A phenylalanine sits on one helix of this small target, with histidines, glutamates and an isoleucine lining another helix beside it. The target is listed as angiotensin-converting enzyme 2 from Pentapetalae, and the sequence may be just one domain. The binder is an antibody Fv. All structures and changes in binding described here come from computer prediction, with nothing measured at the bench.

Target: MSDSSSQYIHMVQHLIEECIIFNMSQEECMNALSKHANIQPIITSTVWKELEKENKEFFEAYNKKRV

Starting design: VH: QVQLKESGPGLVAPSQSLSITCTVSGFPVTDYSVNWVRQPPGKGLEWLGMIKASGSTYYNSALKSRLSISKDNSKSQVFLKMNSLHTDDTARYYCARSQLFRLTYWGQGTTLTVSS VL: DIQMTQSPASLSASVGETVTITCRASGNINDNLAWYQQKQGKSPQLLVYYADILADGVPSRFSGSGSGTQYSLKINSLQPEDFGSYYCQHYYGGPWTFGGGTKLEIK

This is the structural model for those sequences.
């Protein structure tokens, strides 16, 4: 991964973490980042899934608690 | 293995500036957030701020006019700078790594004494 | 900014007892709350995150609960190694804030 690609992925991760603070679903996050930050939803979903792999217990609870 | 180690001047006079370095190993600072937390002798923990993997910074609102957090990715170092020191800034200063807001790995801390 | 009010400030209990420590947030923090243990002379260690998830390696006698503005840490069957200080901490938006701490002393 190039340095600019790595920086972009970390920026996407930062924005996903902000969405999580505001209790957003993966889909809501994908839509918001597409609309407000011009980020392709596939990139958001890929980064989200990578976070899920490393933080399984958190995301299981987060998805259950979020109604 | 993940490790963080704080180093700083130990003793500083009032009104001067503090610079504390957090040297990390076992992870790149480009992938995780690093937080600063202090603890005055015999008192509780106070969050000072953080620098995220992205480079974004957040600060304790009461202290942010005096705080600056930065990092050097190539040296695996995170820096805390605090200006206009008071004796109330006497504390043990910790750096801690977080991902998804959890402070899972902490340094041992370094003591700062602000005294004439 | 959201403030954390932690109680009690200190607590004495015997081995085998069950104790509960509470934190109140000045606004809804949506379960964005962690609990830390700090033994004398040591760095803090994460016990619980997201209100009720135990961190890796934490004994099951510890449990977190609560929602909204009210959160608790419960320690069942207190052991000698559990004495020390406990801190809650929110990470919901704005500046993160620790509670004032609870010093747990074993009788």
């Amino acid at each position: 991964m190039s340095d600019s690609s790595s920086q972009y992925i970390h920026m996407v991760q930062h924005l996903i973490e902000e969405c999580i603070i505001f209790n957003m679903s993966q889909e809501e996050c994908m839509n918001a980042l597409s609309k407000h930050a011009n980020i392709q939803p596939i990139i958001t979903s890929t980064v989200w899934k990578e976070l899920e792999k490393e933080n399984k217990e958190f995301f299981e609870a987060y998805n259950k608690k979020r109604v | 293995q993940v490790q963080l180690k704080e180093s700083g001047p130990g003793l500083v006079a009032p009104s001067q500036s503090l610079s504390i370095t957090c040297t990390v190993s076992g992870f790149p600072v480009t992938d995780y957030s690093v937080n600063w937390v202090r603890q005055p002798p015999g008192k509780g923990l106070e969050w000072l701020g953080m620098i995220k993997a992205s480079g974004s910074t957040y600060y304790n609102s009461a202290l942010k006019s005096r705080l600056s957090i930065s990092k050097d990715n190539s040296k695996s170092q995170v820096f805390l700078k605090m200006n206009s020191l008071h004796t109330d800034d006497t504390a043990r200063y910790y750096c801690a790594r977080s991902q998804l807001f959890r402070l899972t790995y902490w340094g041992q801390g370094t003591t700062l004494t602000v005294s004439s | 900014d959201i403030q954390m009010t932690q109680s009690p400030a200190s607590l004495s209990a015997s081995v085998g007892e069950t104790v509960t420590i509470t934190c109140r947030a000045s606004g809804n923090i949506n379960d964005n709350l962690a609990w830390y243990q700090q033994k004398q002379g040591k760095s803090p260690q994460l016990l619980v995150y997201y209100a009720d998830i135990l961190a890796d390696g934490v004994p099951s006698r510890f449990s977190g609960s609560g929602s909204g503005t009210q959160y608790s840490l419960k320690i069942n069957s207190l052991q000698p190694e559990d004495f020390g200080s406990y801190y809650c901490q929110h990470y919901y938006g704005g500046p993160w804030t620790f509670g004032g701490g609870t010093k747990l002393e074993i009788k």

Binder residues carry HC or LC, for heavy or light chain, and are numbered sequentially along each. Residues without a chain label belong to the target.

In the starting model, HC Leu100 and LC Tyr49 and Tyr50 gather around that phenylalanine, Phe58. HC Phe101 and LC Tyr92 lean on Ile21, while the first two heavy-chain CDR loops face His10 and His14. HC Lys52 forms salt bridges with Glu17 and Glu18, as LC Asp31 and Asp52 do with Lys65. Each candidate is built on the best design so far, called the reference, and compared with it.

The first candidate, HC Ser54→Gly, ranks level with the reference and is not kept. This CDR-H2 serine only grazes His10, Met11 and His14, and glycine still grazes His10. A few neighboring contacts shift, but the hydroxyl seems to contribute little.

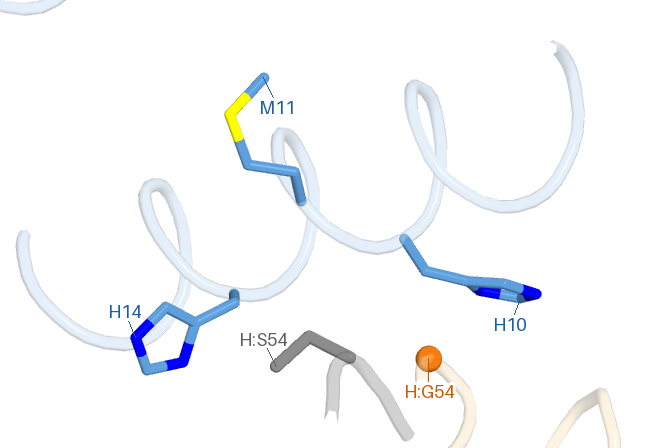
HC Ser54→Gly beside target His10, Met11 and His14, with the old side chain gray, the new one orange and target residues blue. Each close-up shows one of several predicted models, with close polar atoms joined by dashes; the discussion ignores those that don't recur across predictions.

Combining HC Lys52→Arg, HC Leu100→Tyr and LC Tyr49→Leu scores far below the reference. The candidate has no reliable placement on the target, so its contacts cannot be read. HC Leu100, in CDR-H3, normally nestles against Asn55, Phe58 and Phe59, where tyrosine may be too bulky, though the other replacements could also be responsible.

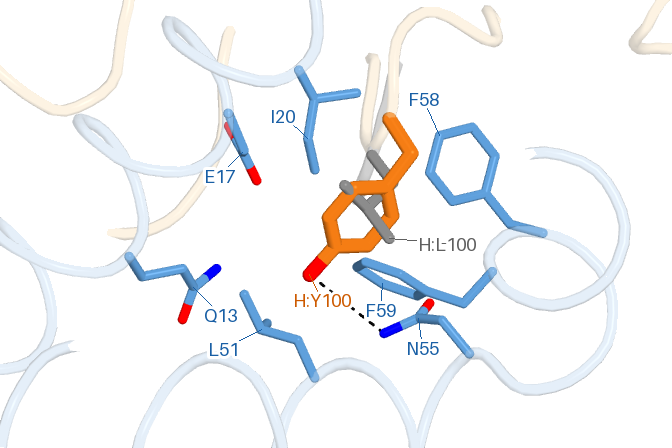
HC Leu100→Tyr among target Glu17, Ile20, Leu51, Asn55, Phe58 and Phe59.

HC Thr30→Ser with HC Lys52→Leu and LC Asp52→Lys ranks worse. The serine keeps the backbone hydrogen bond to His10. The leucine still rests on His14, but cannot hydrogen-bond to it or pair with the glutamates. In CDR-L2, the new lysine gives up the salt bridge to Lys65, plausibly repelled by it, and LC Tyr50 loses hold of Lys65 too.

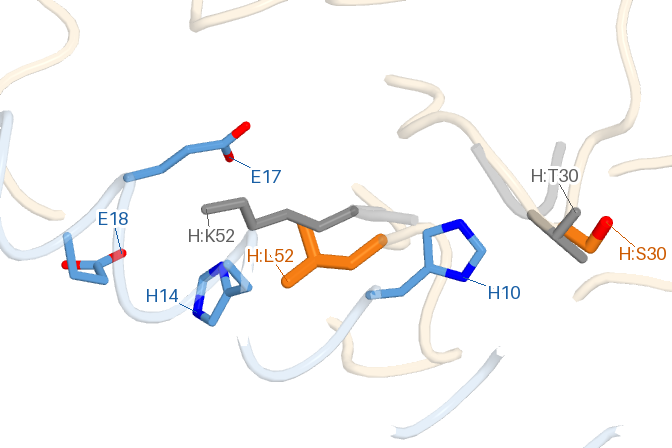
HC Lys52→Leu and HC Thr30→Ser near target His10, His14, Glu17 and Glu18.

The calculation strongly disfavors HC Thr30→Ala, HC Leu100→Pro and LC Asp52→Trp together, and yields no trustworthy complex. Proline constrains the backbone and lacks leucine's reach toward the phenylalanines, while tryptophan has no charge to offer Lys65. Either could explain the decline.

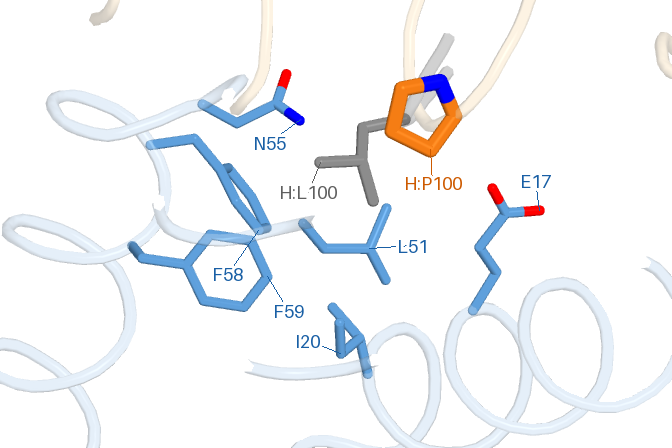
HC Leu100→Pro with target Glu17, Ile20, Leu51, Asn55, Phe58 and Phe59.

Next come HC Phe101→Leu, HC Arg102→Tyr and LC Ile53→Ala, which score about the same as the reference and are set aside. The leucine keeps the contact with Ile21 but not Glu17. The tyrosine trades a hydrogen bond to Asn55 for packing on Phe58, and the alanine retreats from Glu57 and Ala61. Meanwhile LC Asn32 and Tyr50 find hydrogen bonds to the Ile21 backbone and Asn23, respectively, so gains may offset losses.

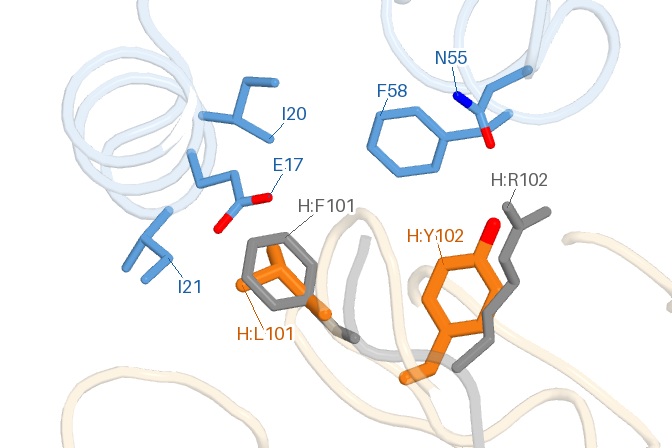
HC Phe101→Leu and HC Arg102→Tyr beside target Glu17, Ile20, Ile21, Asn55 and Phe58.

LC Tyr92→Asp, on its own, ranks better and becomes the reference. The CDR-L3 tyrosine lies against Ile21, which aspartate hardly reaches, so local contacts do not explain the gain. The additions are across the interface: HC Ala53 and Ser54 settle onto His10, and HC Tyr58 hydrogen-bonds to His14, although HC Lys52 lets go of Glu18. Removing the ring may allow the Fv to seat a little differently.

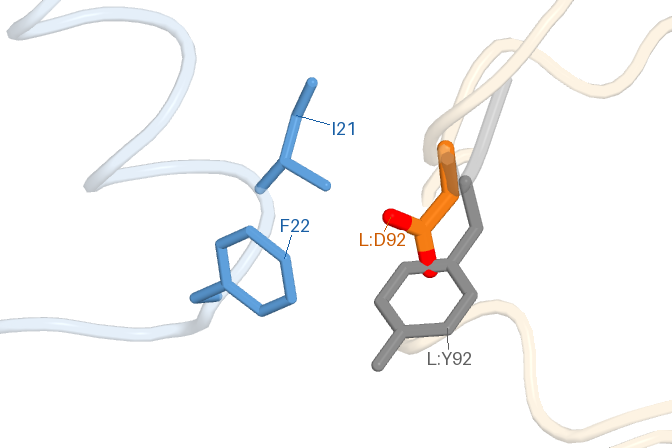
LC Tyr92→Asp next to target Ile21 and Phe22.

Another single replacement, HC Phe101→Arg, is heavily disfavored by the calculation. In the reference, this CDR-H3 ring covers Glu17, Ile20 and Ile21. Arginine hydrogen-bonds to the Ile20 backbone and lies along Ile20 and Phe58, but leaves Ile21. HC Lys52 also abandons His14 and Glu17 for Glu18. A new hydrogen bond apparently does not pay for putting a charge in this largely nonpolar patch.

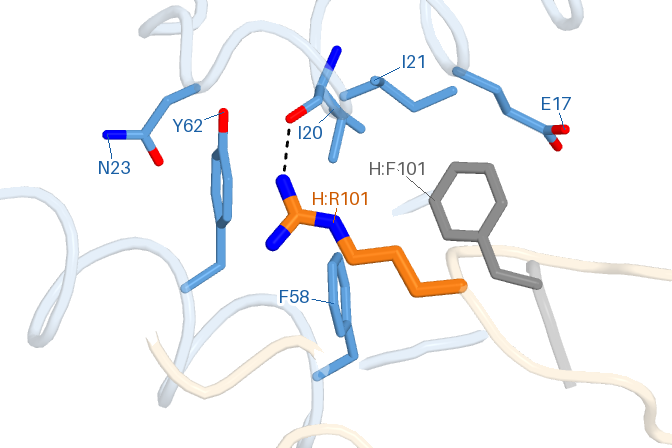
HC Phe101→Arg among target Glu17, Ile20, Ile21, Asn23, Phe58 and Tyr62.

A candidate carrying HC Lys52→Leu, HC Ala53→Ser and LC Ala51→Gln ranks much worse, with its position on the target left uncertain. Leucine again removes a side chain able to hydrogen-bond to His14. The other replacements put larger, polar groups near His10 and Lys65, and their effects cannot be separated.

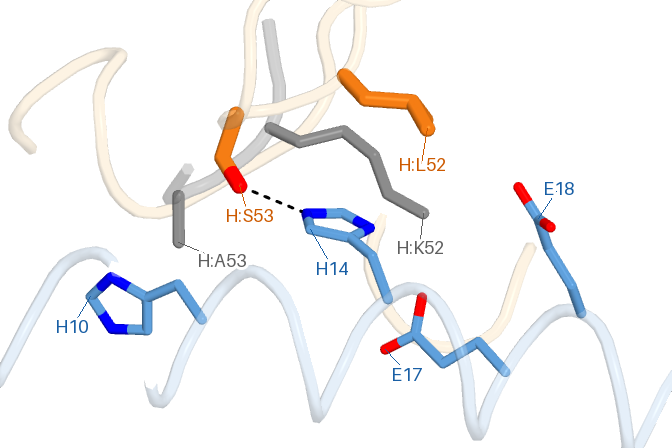
HC Lys52→Leu and HC Ala53→Ser with target His10, His14, Glu17 and Glu18.

HC Gln99→Tyr, HC Leu100→Glu, LC Ile53→Asn and LC Asp92→Met together score far below the reference. No dependable binding arrangement emerges. The glutamate is a likely culprit, since it would put a negative charge against Phe58 and Phe59 and close to Glu17. Asparagine also removes a nonpolar side chain that rests on Glu57 and Ala61.

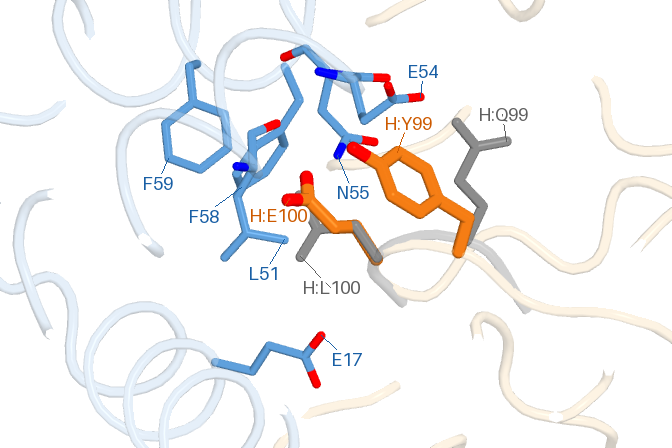
HC Leu100→Glu and HC Gln99→Tyr, overlaid on the reference's pose, near target Glu17, Glu54, Asn55, Phe58 and Phe59.

With HC Asp31→Leu, HC Lys52→Leu, HC Thr57→Glu and LC Tyr91→Phe, the design ranks far worse and again lacks a convincing fit. The leucines replace side chains that hydrogen-bond to His10 and His14, whereas the other positions have little or no contact with the target. The histidines may prefer polar partners.

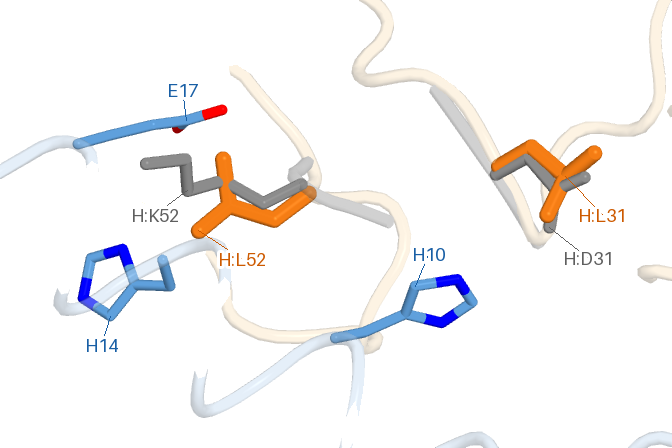
HC Lys52→Leu and HC Asp31→Leu, overlaid on the reference's pose, by target His10, His14 and Glu17.

The calculation favors HC Lys52→Glu, HC Phe101→Leu and LC Ala51→Thr, and all three carry forward. Glutamate loses the salt bridge to Glu17 yet preserves both the hydrogen bond and the packing with His14. That suggests engaging the histidine matters more here than positive charge. Leucine stays on Ile21, and threonine, like alanine, just brushes Lys65. These contacts show why the replacements might be tolerated, but not where the gain comes from.

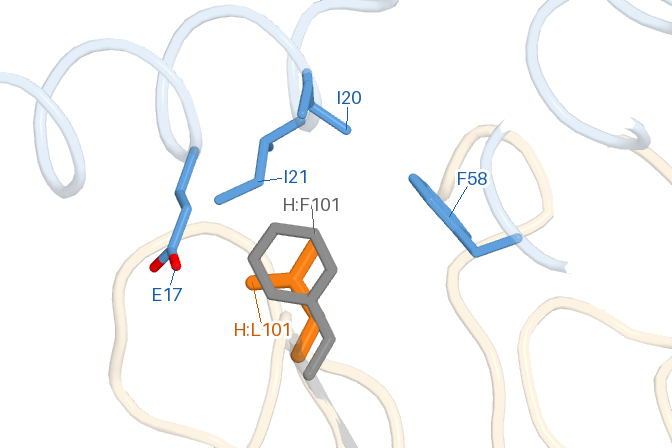
HC Phe101→Leu beside target Glu17, Ile20, Ile21 and Phe58.

Four light-chain replacements, LC Asn30→Ser, Asp31→Ser, Asp52→Val and Gly93→Ser, score far below this new reference, and the predicted complex becomes unreliable. In the reference, LC Asn30 hydrogen-bonds to the Ile21 backbone and both aspartates pair with Lys65. Stripping all the acidic partners from that lysine at once may be too much.

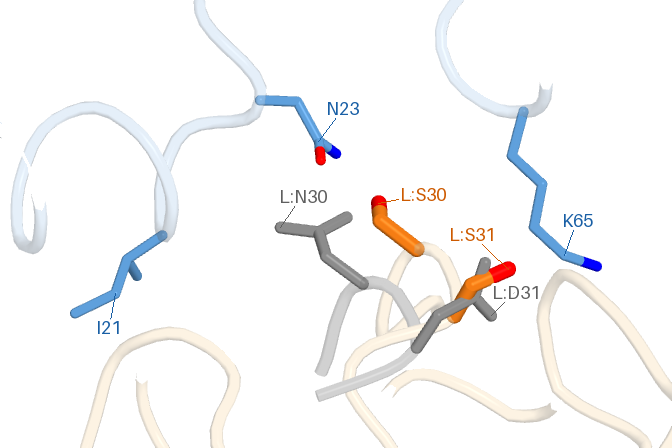
LC Asn30→Ser and LC Asp31→Ser near target Ile21, Asn23 and Lys65.

HC Asp31→Asn, HC Tyr58→Gln, HC Arg102→Lys and LC Asp92→Asn rank much worse as a set. The heavy-chain asparagine moves onto His10, and the light-chain one remains peripheral. But glutamine loses the tyrosine's hydrogen bond and packing with His14, and lysine does not reproduce arginine's bond to Asn55. HC Gln99 also releases Asn55 and HC Leu100 slips off Phe59, suggesting that CDR-H3 has loosened.

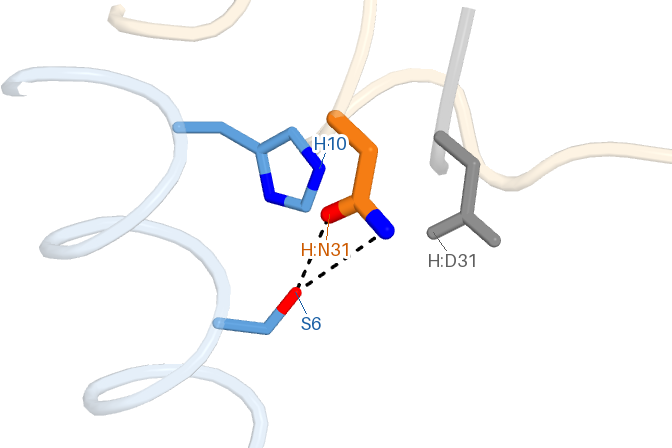
HC Asp31→Asn with target Ser6 and His10.

The combination of HC Glu52→Asp, HC Gln99→Lys, LC Asn30→Asp and LC Asp52→Ser is strongly disfavored by the calculation. The shorter heavy-chain acid still engages His14, though HC Tyr58 loses its hydrogen bond there. The lysine leaves Asn55 for Glu17, and LC Asp30 turns from Ile21 to Asn23. Serine forfeits the salt bridge to Lys65, and the backbone hydrogen bond between LC Tyr50 and Lys65 goes too. The cost may be spread over several sites.

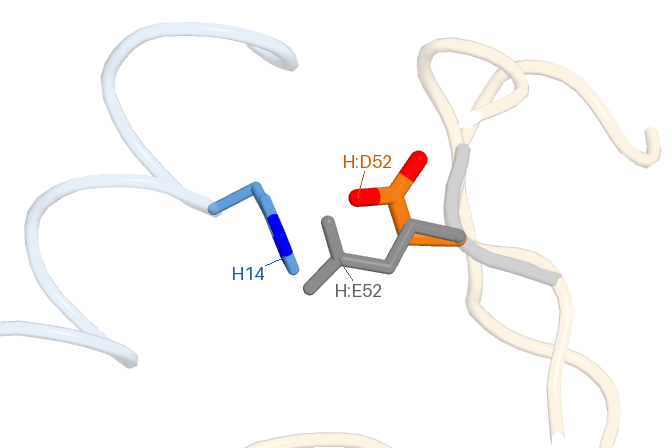
HC Glu52→Asp at target His14, with the reference overlaid on the candidate's pose.

HC Pro28→Ser, LC Asp31→Asn, LC Pro95→Ser and LC Trp96→Tyr score above the reference and take its place. Only the asparagine's position touches the target, and it gives up a salt bridge to Lys65, which seems dispensable while LC Asp52 remains. Elsewhere, new packing joins HC Leu101 to Glu17, LC Asn30 to Asn23 and LC Tyr49 to Phe58. Changes in loop shape could be responsible, but no one replacement can be credited.

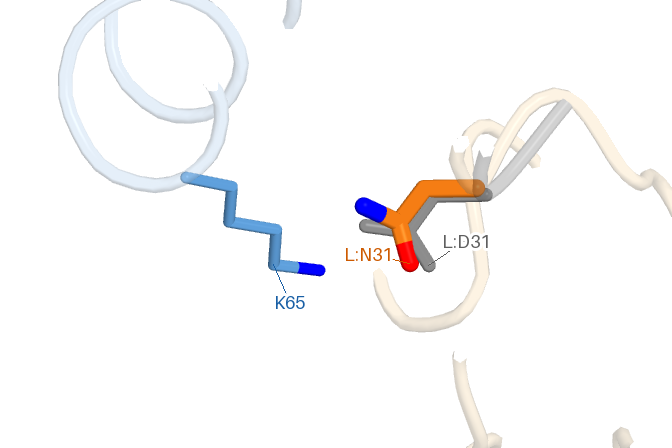
LC Asp31→Asn beside target Lys65.

A candidate with HC Tyr58→Leu, HC Leu100→Phe and LC Gly93→Ala ranks far worse. Phenylalanine keeps all of leucine's partners and adds Ile20 and Leu51, so touching more of the target is no guarantee of a better prediction. The new leucine fails to hold His14, HC Glu52 stops packing there, and HC Gln99 loses Asn55. The alanine remains at the margin. The missing tyrosine, crowding by the new ring, or both may be at fault.

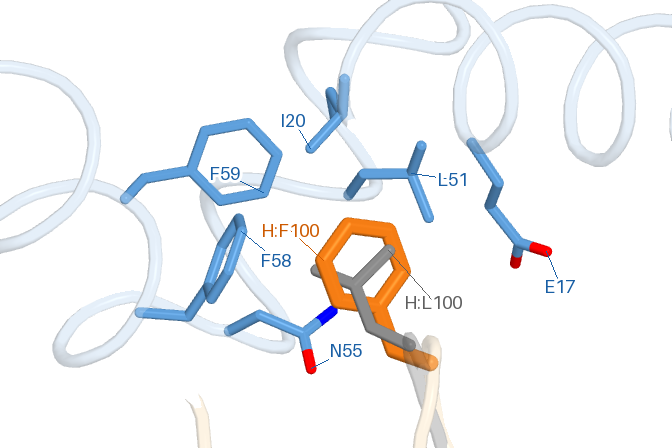
HC Leu100→Phe among target Glu17, Ile20, Leu51, Asn55, Phe58 and Phe59.

HC Tyr32→Arg leaves the ranking essentially unchanged and is not adopted. This CDR-H1 tyrosine hydrogen-bonds to Glu54 and lies against it. Arginine forms a salt bridge instead, while LC Tyr49 comes off Phe58. Either side chain appears to suit the glutamate.

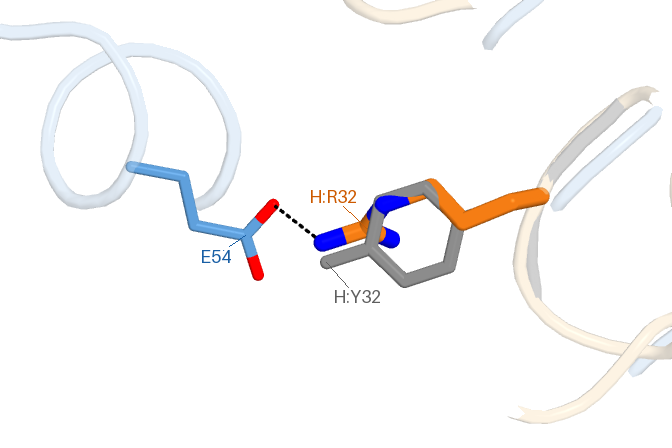
HC Tyr32→Arg next to target Glu54.

The best design overall is therefore the standing reference, which ranks far better than the start and has a confidently predicted interface. It carries HC Pro28→Ser, Lys52→Glu and Phe101→Leu, together with LC Asp31→Asn, Ala51→Thr, Tyr92→Asp, Pro95→Ser and Trp96→Tyr.

Final design: VH: QVQLKESGPGLVAPSQSLSITCTVSGFSVTDYSVNWVRQPPGKGLEWLGMIEASGSTYYNSALKSRLSISKDNSKSQVFLKMNSLHTDDTARYYCARSQLLRLTYWGQGTTLTVSS VL: DIQMTQSPASLSASVGETVTITCRASGNINNNLAWYQQKQGKSPQLLVYYTDILADGVPSRFSGSGSGTQYSLKINSLQPEDFGSYYCQHYDGGSYTFGGGTKLEIK

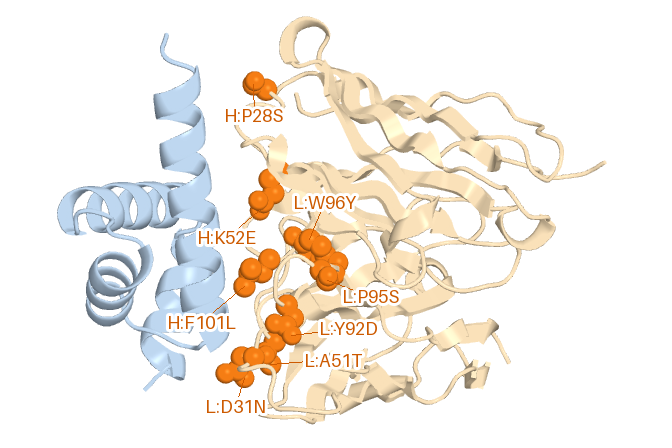
The whole final complex, with the target pale blue, the binder pale orange and side chains that differ from the start as orange spheres.

The predictions favor a nonpolar center of moderate size: HC Leu100 against Phe58 and Phe59, and leucine or phenylalanine at HC 101 against Ile21, with LC Tyr49 and Tyr50 flanking Phe58. Arginine at HC 101 is sharply disfavored. So is every candidate with an aromatic, proline or glutamate at HC 100, although each carries other replacements too.

Around that center, the predictions favor well-placed polar partners. His14 is served by HC Tyr58 and a side chain at HC 52 that can both pack and hydrogen-bond, such as glutamate; candidates with leucine at either position rank worse. HC Gln99 and Arg102 hold Asn55, and tyrosine or arginine at HC 32 suits Glu54. LC Asp52 looks worth keeping opposite Lys65, since every candidate lacking it scores lower, again alongside other changes. At LC 92, aspartate is favored over tyrosine. Adding contacts or salt bridges for their own sake does not reliably improve predicted binding.